# Mutations in an antibody Fv against a Weeksellaceae VOC family protein

The target is a VOC family protein from Weeksellaceae.

Target sequence: MITDIIAKLPMRQKGLTLNFYKKLGFTVFGNEFDNYLMLQRDNLQLHFFEFKNLVPDENYGQIYIRTTSIEDLFNTFIENKVAIHPNGHLAEKIWGQKEFSILDPDSNLITFGETLN

Starting Fv, numbered sequentially along each chain: VH: EVQLQESGPSLVKPSQTLSLTCSVTGDSITTGYWSWIRKFPGNKLEYMGYIDYRGNTYYHPSLKSRISITRDTSKNQYYLQLNSVTTEDTATYYCASIWDIVWGAGTTVTVSS VL: DIVLTQSPATLSVTPGDSVSLSCRASQSVEVALHWYQQKSHESPRLLIKYAKFKDSGIPSRFSGSGSGTDFTLSINSVETEDFGMYFCQQIKTNPRTFGGGTKLEIK

In silico complex, binder last:
């Protein structure tokens, strides 16, 4: 039985990544490592590995996060001064999801989605 | 804090190429979306286009045949070229960050003989 | 292209009055609309992002509302420093477009 799947995304500077994801409501958990960051929110985890020479415009790291309250999440991110991706504003999509997207400091693309009913 | 500053000629003759530079400080142009906007006499604003963090461009369809937006990441600058200008291109030109929603001070360009 | 129609074109008021500026989109932009102020000889200043969120440092007398096609910028108790041009911008689709502006001037 597989119990979990956890995304591992690149980061150039641990402090910048931590500060960004705190604005998204994530917190540090587990053991501390200089070159690795483990974050949690609700029952979800995100991990980050150090990649100092990452070129952000060549980074295609992506994750999709499902939520049951996307409008509240969008409003909260705006209030917390999280920038919304210019091509990923909150909108209903033809594939049955309401979505918005953000970029983290290393240009990882984070898409949030809620199923339309 | 992100700051943008336009520079270039204030007077350009008809049929010449208008070339402007946007110098960016406080953030790297390898992140975000970087645009050019102009304001005509009479207060009409026109969104000309942008260059994104990957170097991809978008141009307003009415300008597509004459416009070029490029960048130099080592100088943290991006550029506007507008070919074959006419007096109708007389405007104040702004560079702006789409990401931070911040505008430069603007530079007025007159196209005249 | 999405056309934004601002009304009125000019609004003459006395300091202390409360006003509402309208922006209508030719098709839904959902919440993807910004409001800017531009005073004489200055660059545009962001007031309201995503229809209703005030930018940092914007006075509490400014507020935004609306979604879809109809949007309103409200100024409660206009101050002398508020006179100038006001523009809406849609950011849902390219080309991103601006309204024609509303001039707020002293009566």
């Amino acid at each position: 039985m597989i119990t979990d799947i956890i995304a591992k995304l690149p980061m150039r500077q641990k402090g910048l990544t931590l500060n960004f994801y705190k604005k998204l409501g994530f917190t540090v958990f587990g053991n501390e490592f200089d070159n690795y960051l483990m974050l949690q929110r609700d029952n979800l985890q995100l991990h980050f590995f150090e990649f100092k020479n990452l070129v952000p415009d060549e980074n295609y790291g992506q994750i999709y996060i499902r939520t049951t309250s996307i409008e509240d999440l969008f409003n909260t991110f705006i209030e917390n001064k999280v920038a919304i991706h210019p091509n990923g504003h909150l909108a209903e999509k033809i594939w049955g999801q309401k979505e918005f997207s953000i970029l983290d400091p290393d240009s990882n693309l984070i898409t949030f989605g809620e199923t339309l009913n | 804090e992100v700051q943008l500053q336009e520079s270039g000629p204030s007077l350009v003759k008809p049929s010449q190429t208008l070339s402007l530079t946007c110098s960016v400080t406080g953030d790297s142009i390898t992140t975000g979306y970087w645009s050019w906007i102009r304001k005509f006499p009479g207060n009409k604003l026109e969104y000309m286009g942008y260059i994104d963090y990957r170097g991809n461009t978008y141009y307003h369809p009415s300008l597509k045949s004459r416009i070029s937006i490029t960048r130099d990441t080592s100088k943290n600058q991006y550029y506007l070229q507008l070919n074959s200008v006419t007096t109708e291109d007389t405007a104040t030109y702004y560079c702006a960050s789409i990401w931070d929603i911040v505008w430069g001070a603007g530079t007025t360009v007159t196209v005249s003989s | 292209d999405i056309v934004l129609t601002q009304s009125p074109a000019t609004l003459s008021v006395t300091p202390g009055d409360s006003v509402s500026l309208s922006c209508r989109a030719s098709q839904s932009v959902e919440v993807a609309l910004h409001w800017y102020q531009q005073k004489s000889h200055e660059s545009p200043r962001l007031l309201i992002k995503y229809a209703k969120f005030k930018d940092s440092g914007i006075p509490s007398r400014f507020s935004g509302s609306g979604s879809g096609t109809d949007f309103t910028l409200s100024i409660n108790s206009v101050e002398t420093e508020d006179f100038g041009m006001y523009f809406c911008q849609q950011i849902k689709t390219n080309p991103r477009t601006f309204g024609g502006g509303t001039k707020l001037e002293i009566k």

All structures and outcomes here are computed predictions, untested by experiment.

## Heavy Tyr50 to Ile and heavy Tyr53 to Arg

In this model, heavy Tyr50 to Ile with heavy Tyr53 to Arg leaves binding about level with the baseline, initially the starting design. In CDR-H2, Ile50 gives up a marginal contact with target Asn87. Arg53 keeps the tyrosine's packing against target Leu103 and Ser107, trading contact with Asp57 for a hydrogen bond to the Pro56 backbone. Heavy Arg54 loses its hydrogen bond to target Tyr60. Gains and losses may cancel, and the baseline stays.

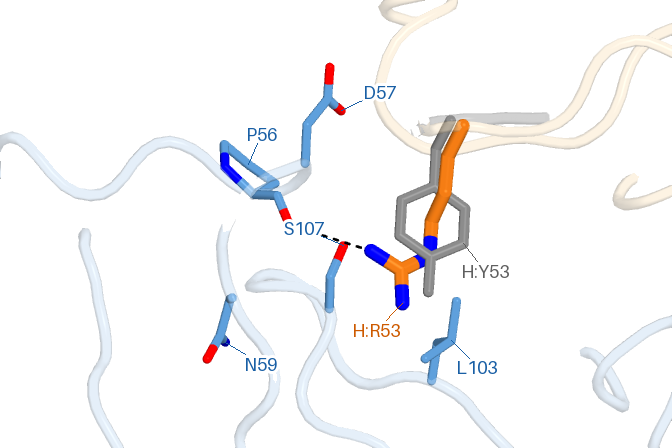
Heavy Tyr53 to Arg near target Pro56, Asp57, Leu103 and Ser107, with the old side chain gray, the new one orange and target residues blue. These views use one predicted model apiece and draw its polar contacts as dashes; some don't hold up in repeat predictions, and the text doesn't count them.

## Heavy Tyr33 to Phe and heavy Ile98 to Glu

The variant combining heavy Tyr33 to Phe and heavy Ile98 to Glu is predicted to bind better. Without its hydroxyl, the CDR-H1 ring still rests on target His85 and Pro86 and now also meets Asn87. Glu98, in CDR-H3, lies against target Pro86 as isoleucine did. These small changes do not reveal which mutation helps, and both enter the baseline.

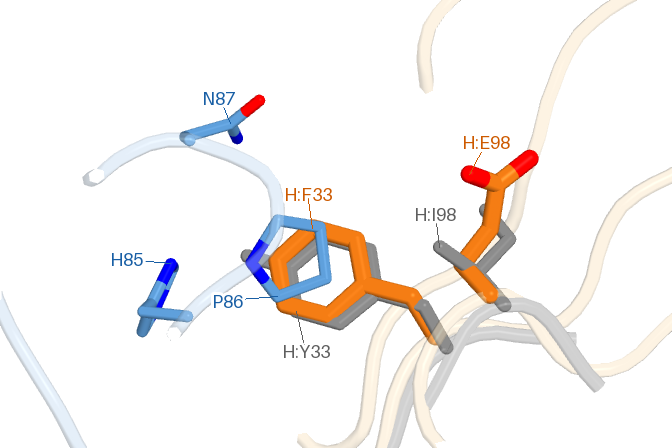
Heavy Tyr33 to Phe and Ile98 to Glu beside target His85, Pro86 and Asn87.

## Heavy Arg54 to Val and light Phe53 to Ile

Heavy Arg54 to Val with light Phe53 to Ile sends predicted binding far below the baseline. Arg54 had hydrogen bonded to target Tyr60 and the backbone of Asp57 and Asn59, which a valine side chain cannot do. Phe53, in CDR-L2, had covered target Asn75, Ile78 and Glu79. The variant cannot be placed reliably on the target, so its contacts are unknown, and it is discarded.

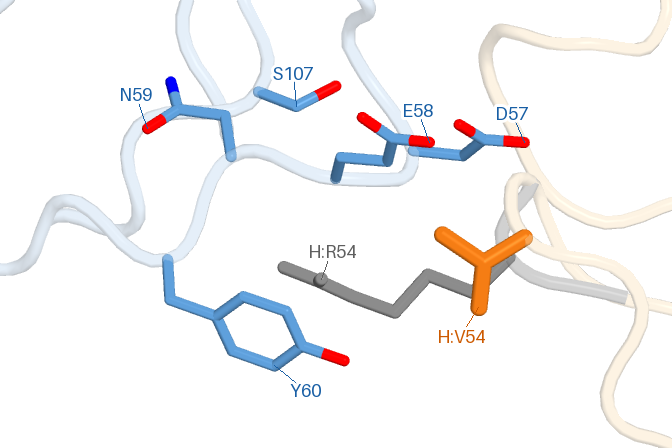
Heavy Arg54 to Val, overlaid on the earlier design's pose, near target Asp57, Asn59 and Tyr60.

## Heavy Phe33 to Met and light Arg96 to Asn

Were the binder to take on heavy Phe33 to Met and light Arg96 to Asn, the expected result would be a large loss of binding. Met33 retains target Pro86 and Asn87 but loses His85. In CDR-L3, Arg96 had hydrogen bonded to the target Pro86 backbone, which the shorter asparagine apparently cannot reach. Heavy Arg54 also stops packing against target Asp57. Neither mutation is kept.

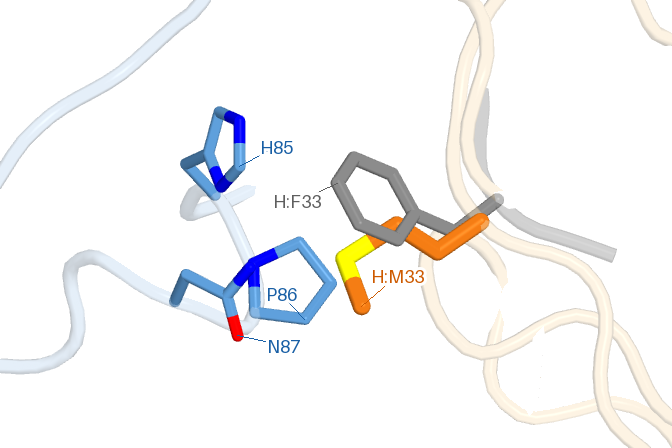
Heavy Phe33 to Met beside target His85, Pro86 and Asn87.

## Heavy Trp99 to Met and light Val31 to Ile

The variant with heavy Trp99 to Met and light Val31 to Ile is predicted to bind less strongly. Met99, in CDR-H3, preserves contact with target Ala83, His85, Pro86 and Leu103 and adds Ile84. Ile31, in CDR-L1, turns a glancing contact with target Phe74 into packing against Phe74 and Leu90.

However, light Glu30 loses its backbone hydrogen bond to target Glu92, along with an unfavorable approach to that residue's charge, and light Phe53 loses target Glu79. The bulkier isoleucine may displace its neighbors. The baseline stands.

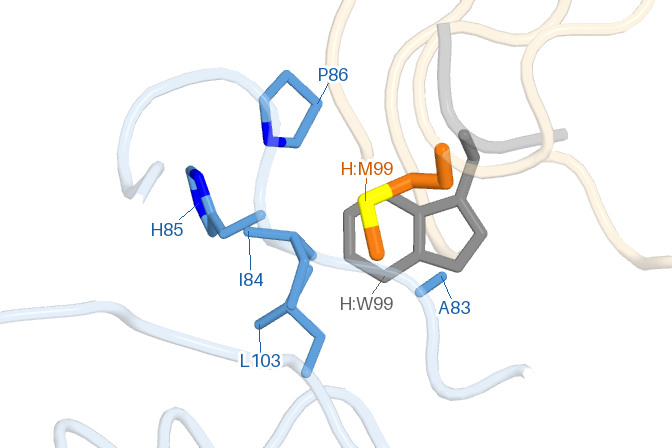
Heavy Trp99 to Met among target Ala83, Ile84, His85, Pro86 and Leu103.

## Light Phe53 to Ala and light Arg96 to Tyr

In this model, light Phe53 to Ala with light Arg96 to Tyr appears to leave the binder far worse at binding. Alanine removes the ring that lay along the target helix at Asn75, Ile78 and Glu79, while tyrosine replaces the flexible donor to the target Pro86 backbone. No dependable complex emerges, either change could be responsible, and both are dropped.

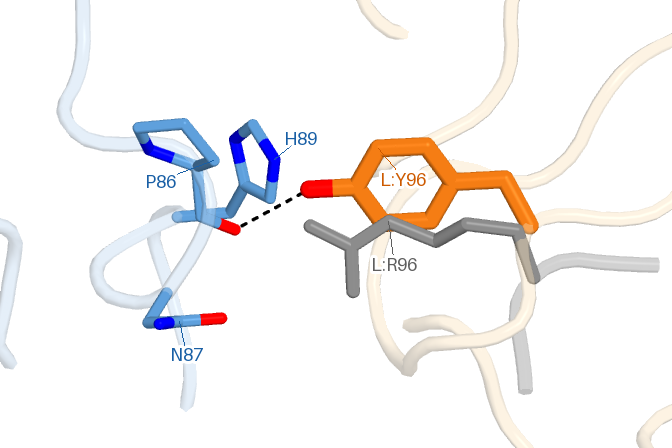
Light Arg96 to Tyr near target Pro86, Asn87 and His89.

## Heavy Trp99 to Met and light Lys92 to His

Pairing heavy Trp99 to Met with light Lys92 to His gives better predicted binding. Met99 keeps target Ala83, Pro86 and Leu103 but not His85, suggesting that a flexible nonpolar chain suffices here. In CDR-L3, Lys92 had grazed target His89, whereas His92 grazes Ala91. These contacts do not explain the gain, although Met99 can evidently be accommodated, which casts suspicion on light Ile31 earlier. Both mutations join the baseline.

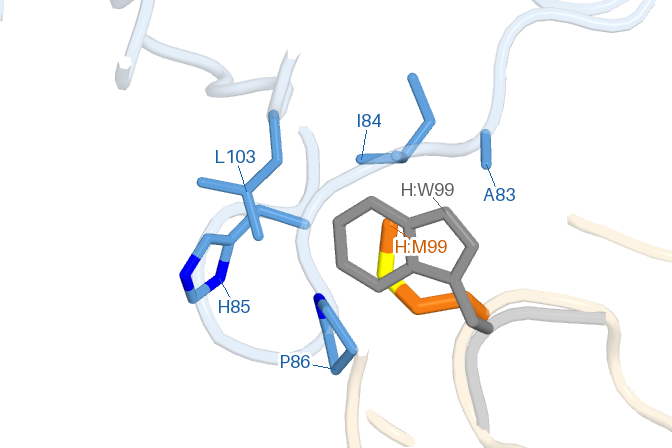
Heavy Trp99 to Met with target Ala83, His85, Pro86 and Leu103.

## Heavy Thr30 to Ser and light Ile91 to Val

Heavy Thr30 to Ser with light Ile91 to Val leaves predicted binding about unchanged. Each removes a methyl group. Ser30, in CDR-H1, brushes target Asp57 as well as Pro56. Val91, in CDR-L3, still packs against target His89 and hydrogen bonds to it through the binder's backbone, an interaction that needs no particular side chain. The baseline is retained.

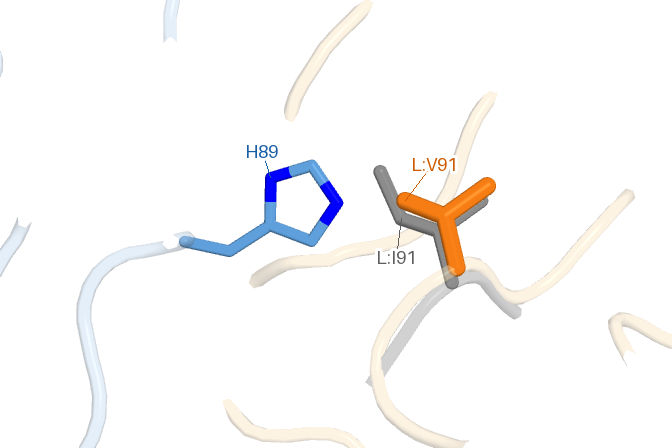
Light Ile91 to Val beside target His89.

## Heavy Arg54 to Lys and light Arg96 to Leu

Introducing heavy Arg54 to Lys and light Arg96 to Leu would be expected to weaken binding. Lys54 keeps arginine's packing against target Asp57 and Tyr60 and adds hydrogen bonds to the Asp57 and Asn59 backbone, while heavy Phe33 gains target Asn87. Leu96 has no side-chain donor and loses the bond to the target Pro86 backbone, making it the likelier cause. The pair is set aside.

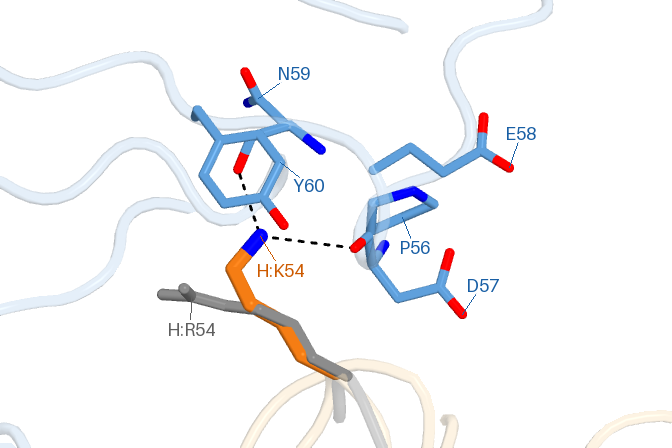
Heavy Arg54 to Lys near target Asp57, Asn59 and Tyr60.

## Heavy Tyr50 to Arg and heavy Arg54 to His

The variant carrying heavy Tyr50 to Arg and heavy Arg54 to His is predicted to bind less strongly. In this baseline Tyr50 hydrogen bonds to target Asn87, which Arg50 only skims. His54 keeps target Tyr60 and exchanges packing against Asp57 for a bond to its backbone, but is shorter than arginine and mostly uncharged. Either change may contribute, and neither is adopted.

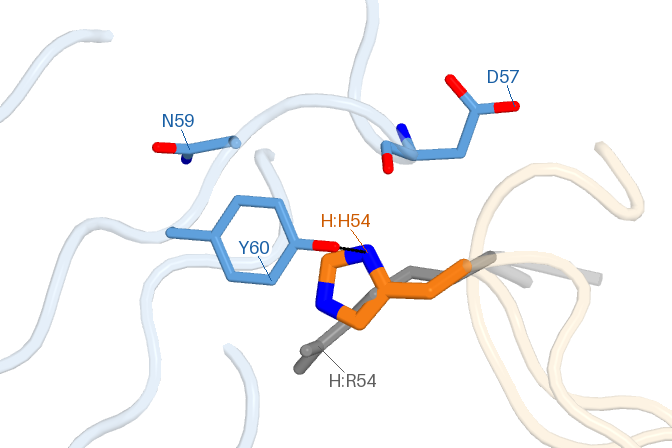
Heavy Arg54 to His near target Asp57, Asn59 and Tyr60.

## Heavy Tyr50 to Asp and light Tyr50 to Val

In this model, heavy Tyr50 to Asp with light Tyr50 to Val leaves the binder far worse at binding. Heavy Asp50 loses the hydrogen bond to target Asn87. Light Tyr50, in CDR-L2, had nestled among target Phe74, Ile78, Ile84 and His89 and hydrogen bonded to the histidine, whereas valine reaches only Phe74. Underfilling this largely hydrophobic patch plausibly accounts for much of the loss. Both tyrosines stay.

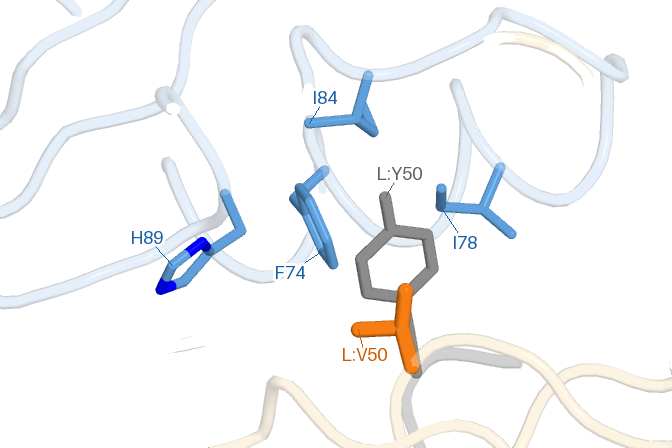
Light Tyr50 to Val facing target Phe74, Ile78, Ile84 and His89.

## Heavy Phe33 to Tyr and light Phe53 to Val

With heavy Phe33 to Tyr and light Phe53 to Val, the variant is predicted to bind worse. The restored tyrosine meets target His85 and Pro86 just as phenylalanine does. Val53 holds target Ile78 and Glu79 but loses Asn75. Reduced coverage of the helix is the visible cost, though a penalty from the hydroxyl cannot be excluded. The baseline is unchanged.

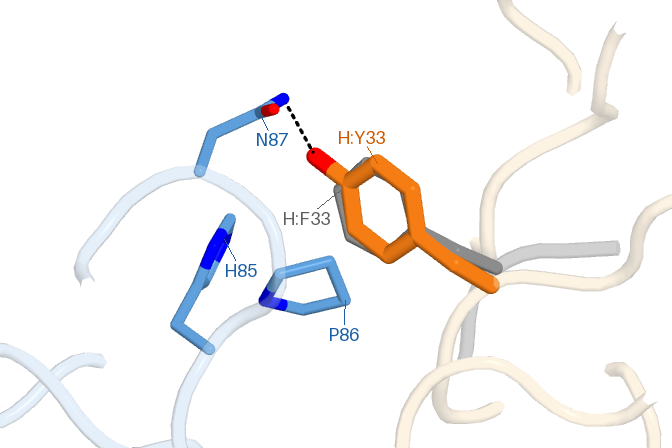
Heavy Phe33 to Tyr beside target His85, Pro86 and Asn87.

## Heavy Tyr53 to Arg and heavy Arg54 to Ala

Heavy Tyr53 to Arg with heavy Arg54 to Ala lowers predicted binding. Arg53 retains target Leu103 and Ser107 but not Asp57. Ala54 loses target Tyr60 and makes only faint contact with Asp57. Since Arg53 was tolerated in the first variant, truncation at position 54 is the more probable cause. The mutations are not carried forward.

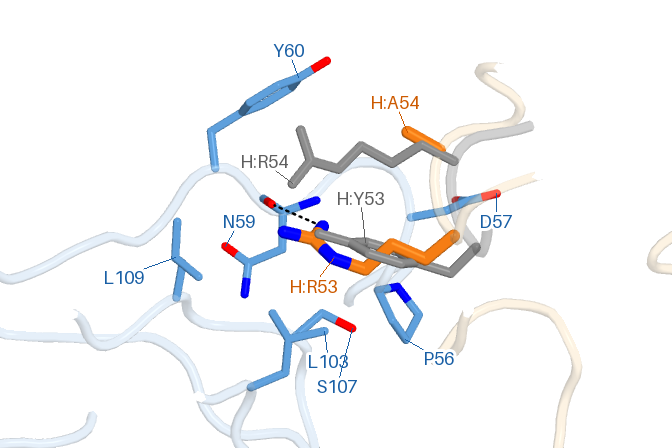
Heavy Tyr53 to Arg and Arg54 to Ala near target Asp57, Tyr60, Leu103 and Ser107.

## Heavy Tyr53 to Gly and light Phe53 to Leu

Were the binder to acquire heavy Tyr53 to Gly and light Phe53 to Leu, a large loss of binding would be expected. Glycine abandons target Leu103 and Ser107 and scarcely reaches Asp57. Leucine keeps target Ile78 but loses Asn75 and Glu79, so hydrophobicity alone seems not to replace the ring. Both chains lose packing, and the baseline stands.

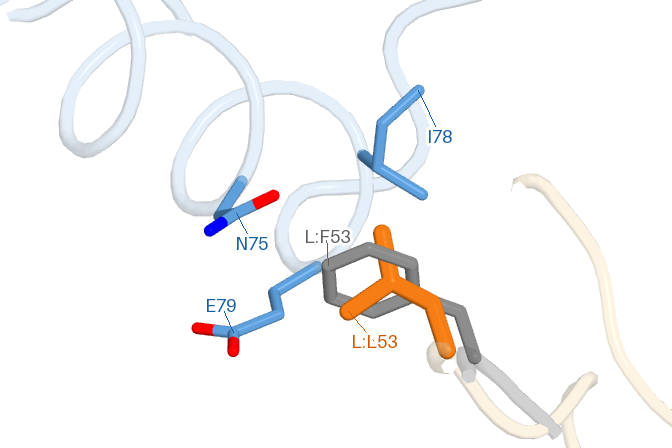
Light Phe53 to Leu beside target Asn75, Ile78 and Glu79.

## Heavy Arg54 to Phe and light Phe53 to His

The variant with heavy Arg54 to Phe and light Phe53 to His is predicted to bind less strongly. Phe54 keeps target Asp57 and Tyr60 and adds Asn59, and heavy Thr30 settles against Asp57. His53 preserves the helix contacts and adds hydrogen bonds to target Asn75 and Glu79. The contacts thus leave the decline unexplained, although removing a positive charge beside target Asp57 may matter. Neither mutation is kept.

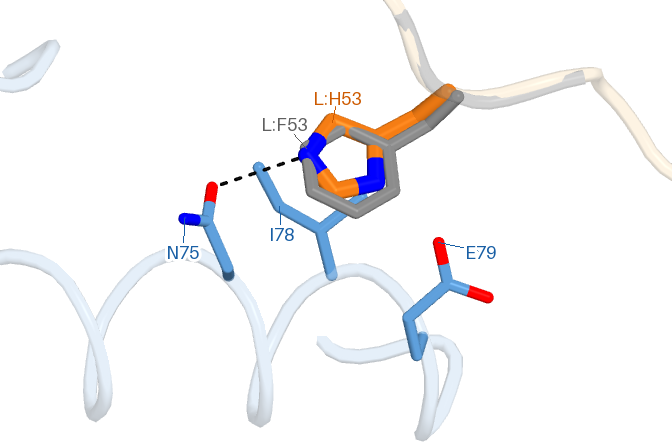
Light Phe53 to His beside target Asn75, Ile78 and Glu79.

## Light Asn94 to Glu and light Pro95 to Leu

In this model, light Asn94 to Glu with light Pro95 to Leu appears to improve binding. Glu94 only skims target Asn87, as asparagine did, and position 95 makes no persistent target contact before or after. Neighboring light Arg96, however, gains a hydrogen bond to target Asn87. The effect may be indirect, with CDR-L3 adjusting to present the arginine better. Both mutations enter the baseline.

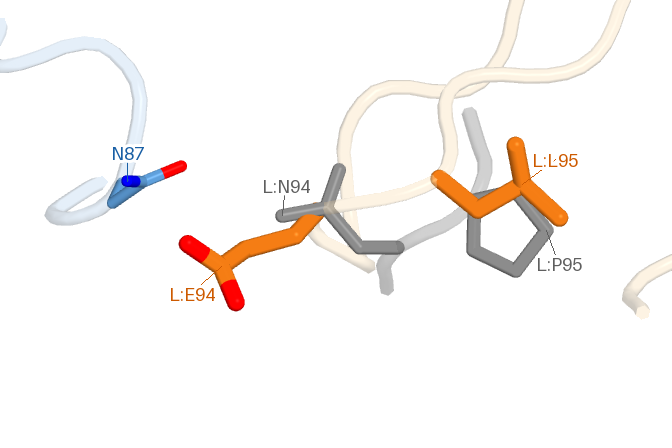
Light Asn94 to Glu and Pro95 to Leu near target Asn87.

## Heavy Arg54 to Lys and light Ile91 to Val

The variant combining heavy Arg54 to Lys and light Ile91 to Val is predicted to bind about as well as the baseline. Here Arg54 hydrogen bonds to the backbone of target Asp57 and Asn59 and rests on Tyr60. Lysine reproduces this and adds packing against Asp57. Ile91 only grazes target Pro86 and His89, whereas Val91 packs against His89 and bonds to it through its own backbone. These additions bring no evident benefit, and the baseline stays.

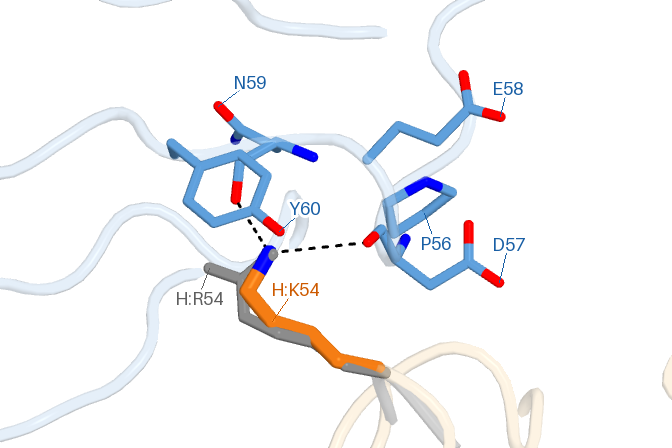
Heavy Arg54 to Lys with target Asp57, Asn59 and Tyr60.

## Heavy Arg54 to Lys and heavy Tyr58 to Phe

Heavy Arg54 to Lys with heavy Tyr58 to Phe leaves predicted binding essentially level. Lysine again preserves the backbone bonds and Tyr60 contact while packing against target Asp57. Position 58, in CDR-H2, does not consistently touch the target with either ring. This tolerance of lysine further implicates light Leu96 in the earlier decline. Neither mutation is adopted.

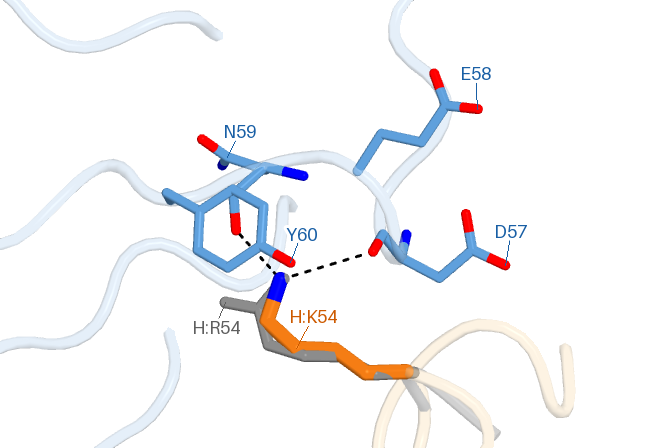
Heavy Arg54 to Lys beside target Asp57, Glu58, Asn59 and Tyr60.

## The final design and what the target favors

The best design carries heavy Phe33, Glu98 and Met99 and light His92, Glu94 and Leu95. It is predicted to bind far better than the start, with a confidently modelled interface.

Final sequence: VH: EVQLQESGPSLVKPSQTLSLTCSVTGDSITTGFWSWIRKFPGNKLEYMGYIDYRGNTYYHPSLKSRISITRDTSKNQYYLQLNSVTTEDTATYYCASEMDIVWGAGTTVTVSS VL: DIVLTQSPATLSVTPGDSVSLSCRASQSVEVALHWYQQKSHESPRLLIKYAKFKDSGIPSRFSGSGSGTDFTLSINSVETEDFGMYFCQQIHTELRTFGGGTKLEIK

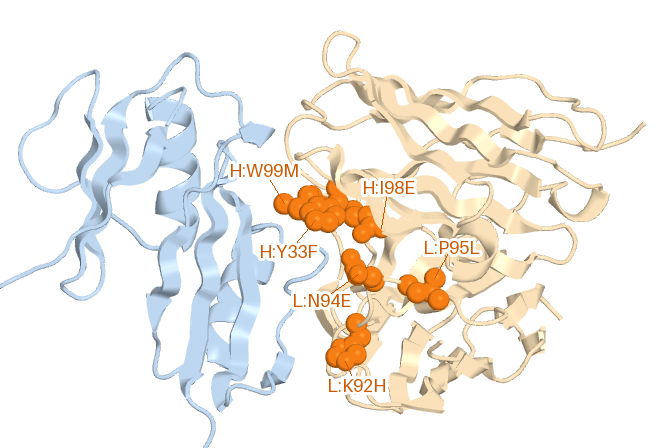
The final complex, with the target pale blue, the binder pale orange and side chains that differ from the start as orange spheres.

Because mutations came in pairs, individual preferences remain inferences. Along the target's His85 to His89 loop, the predictions favor packing against Pro86 from heavy Phe33, Glu98 and Met99, with methionine also reaching Leu103. They favor hydrogen bonds from light Arg96 to target Asn87 and the Pro86 backbone, from heavy Tyr50 to Asn87, and from light His92 to His89.

Around the target helix, they favor large aromatic side chains: light Tyr50 against Phe74, Ile78 and Ile84, and light Phe53 across Asn75, Ile78 and Glu79. Near target Asp57, which forms a salt bridge with heavy framework Arg71, they favor a long, positive donor at heavy 54, either arginine or lysine. Heavy 53 appears to need enough bulk to cover target Leu103 and Ser107.

The predictions argue against replacing light Arg96 or Phe53, shrinking light Tyr50, truncating heavy 53 or removing the charge at heavy 54, and more tentatively against enlarging light Val31. Additional contacts alone do not reliably improve predicted binding.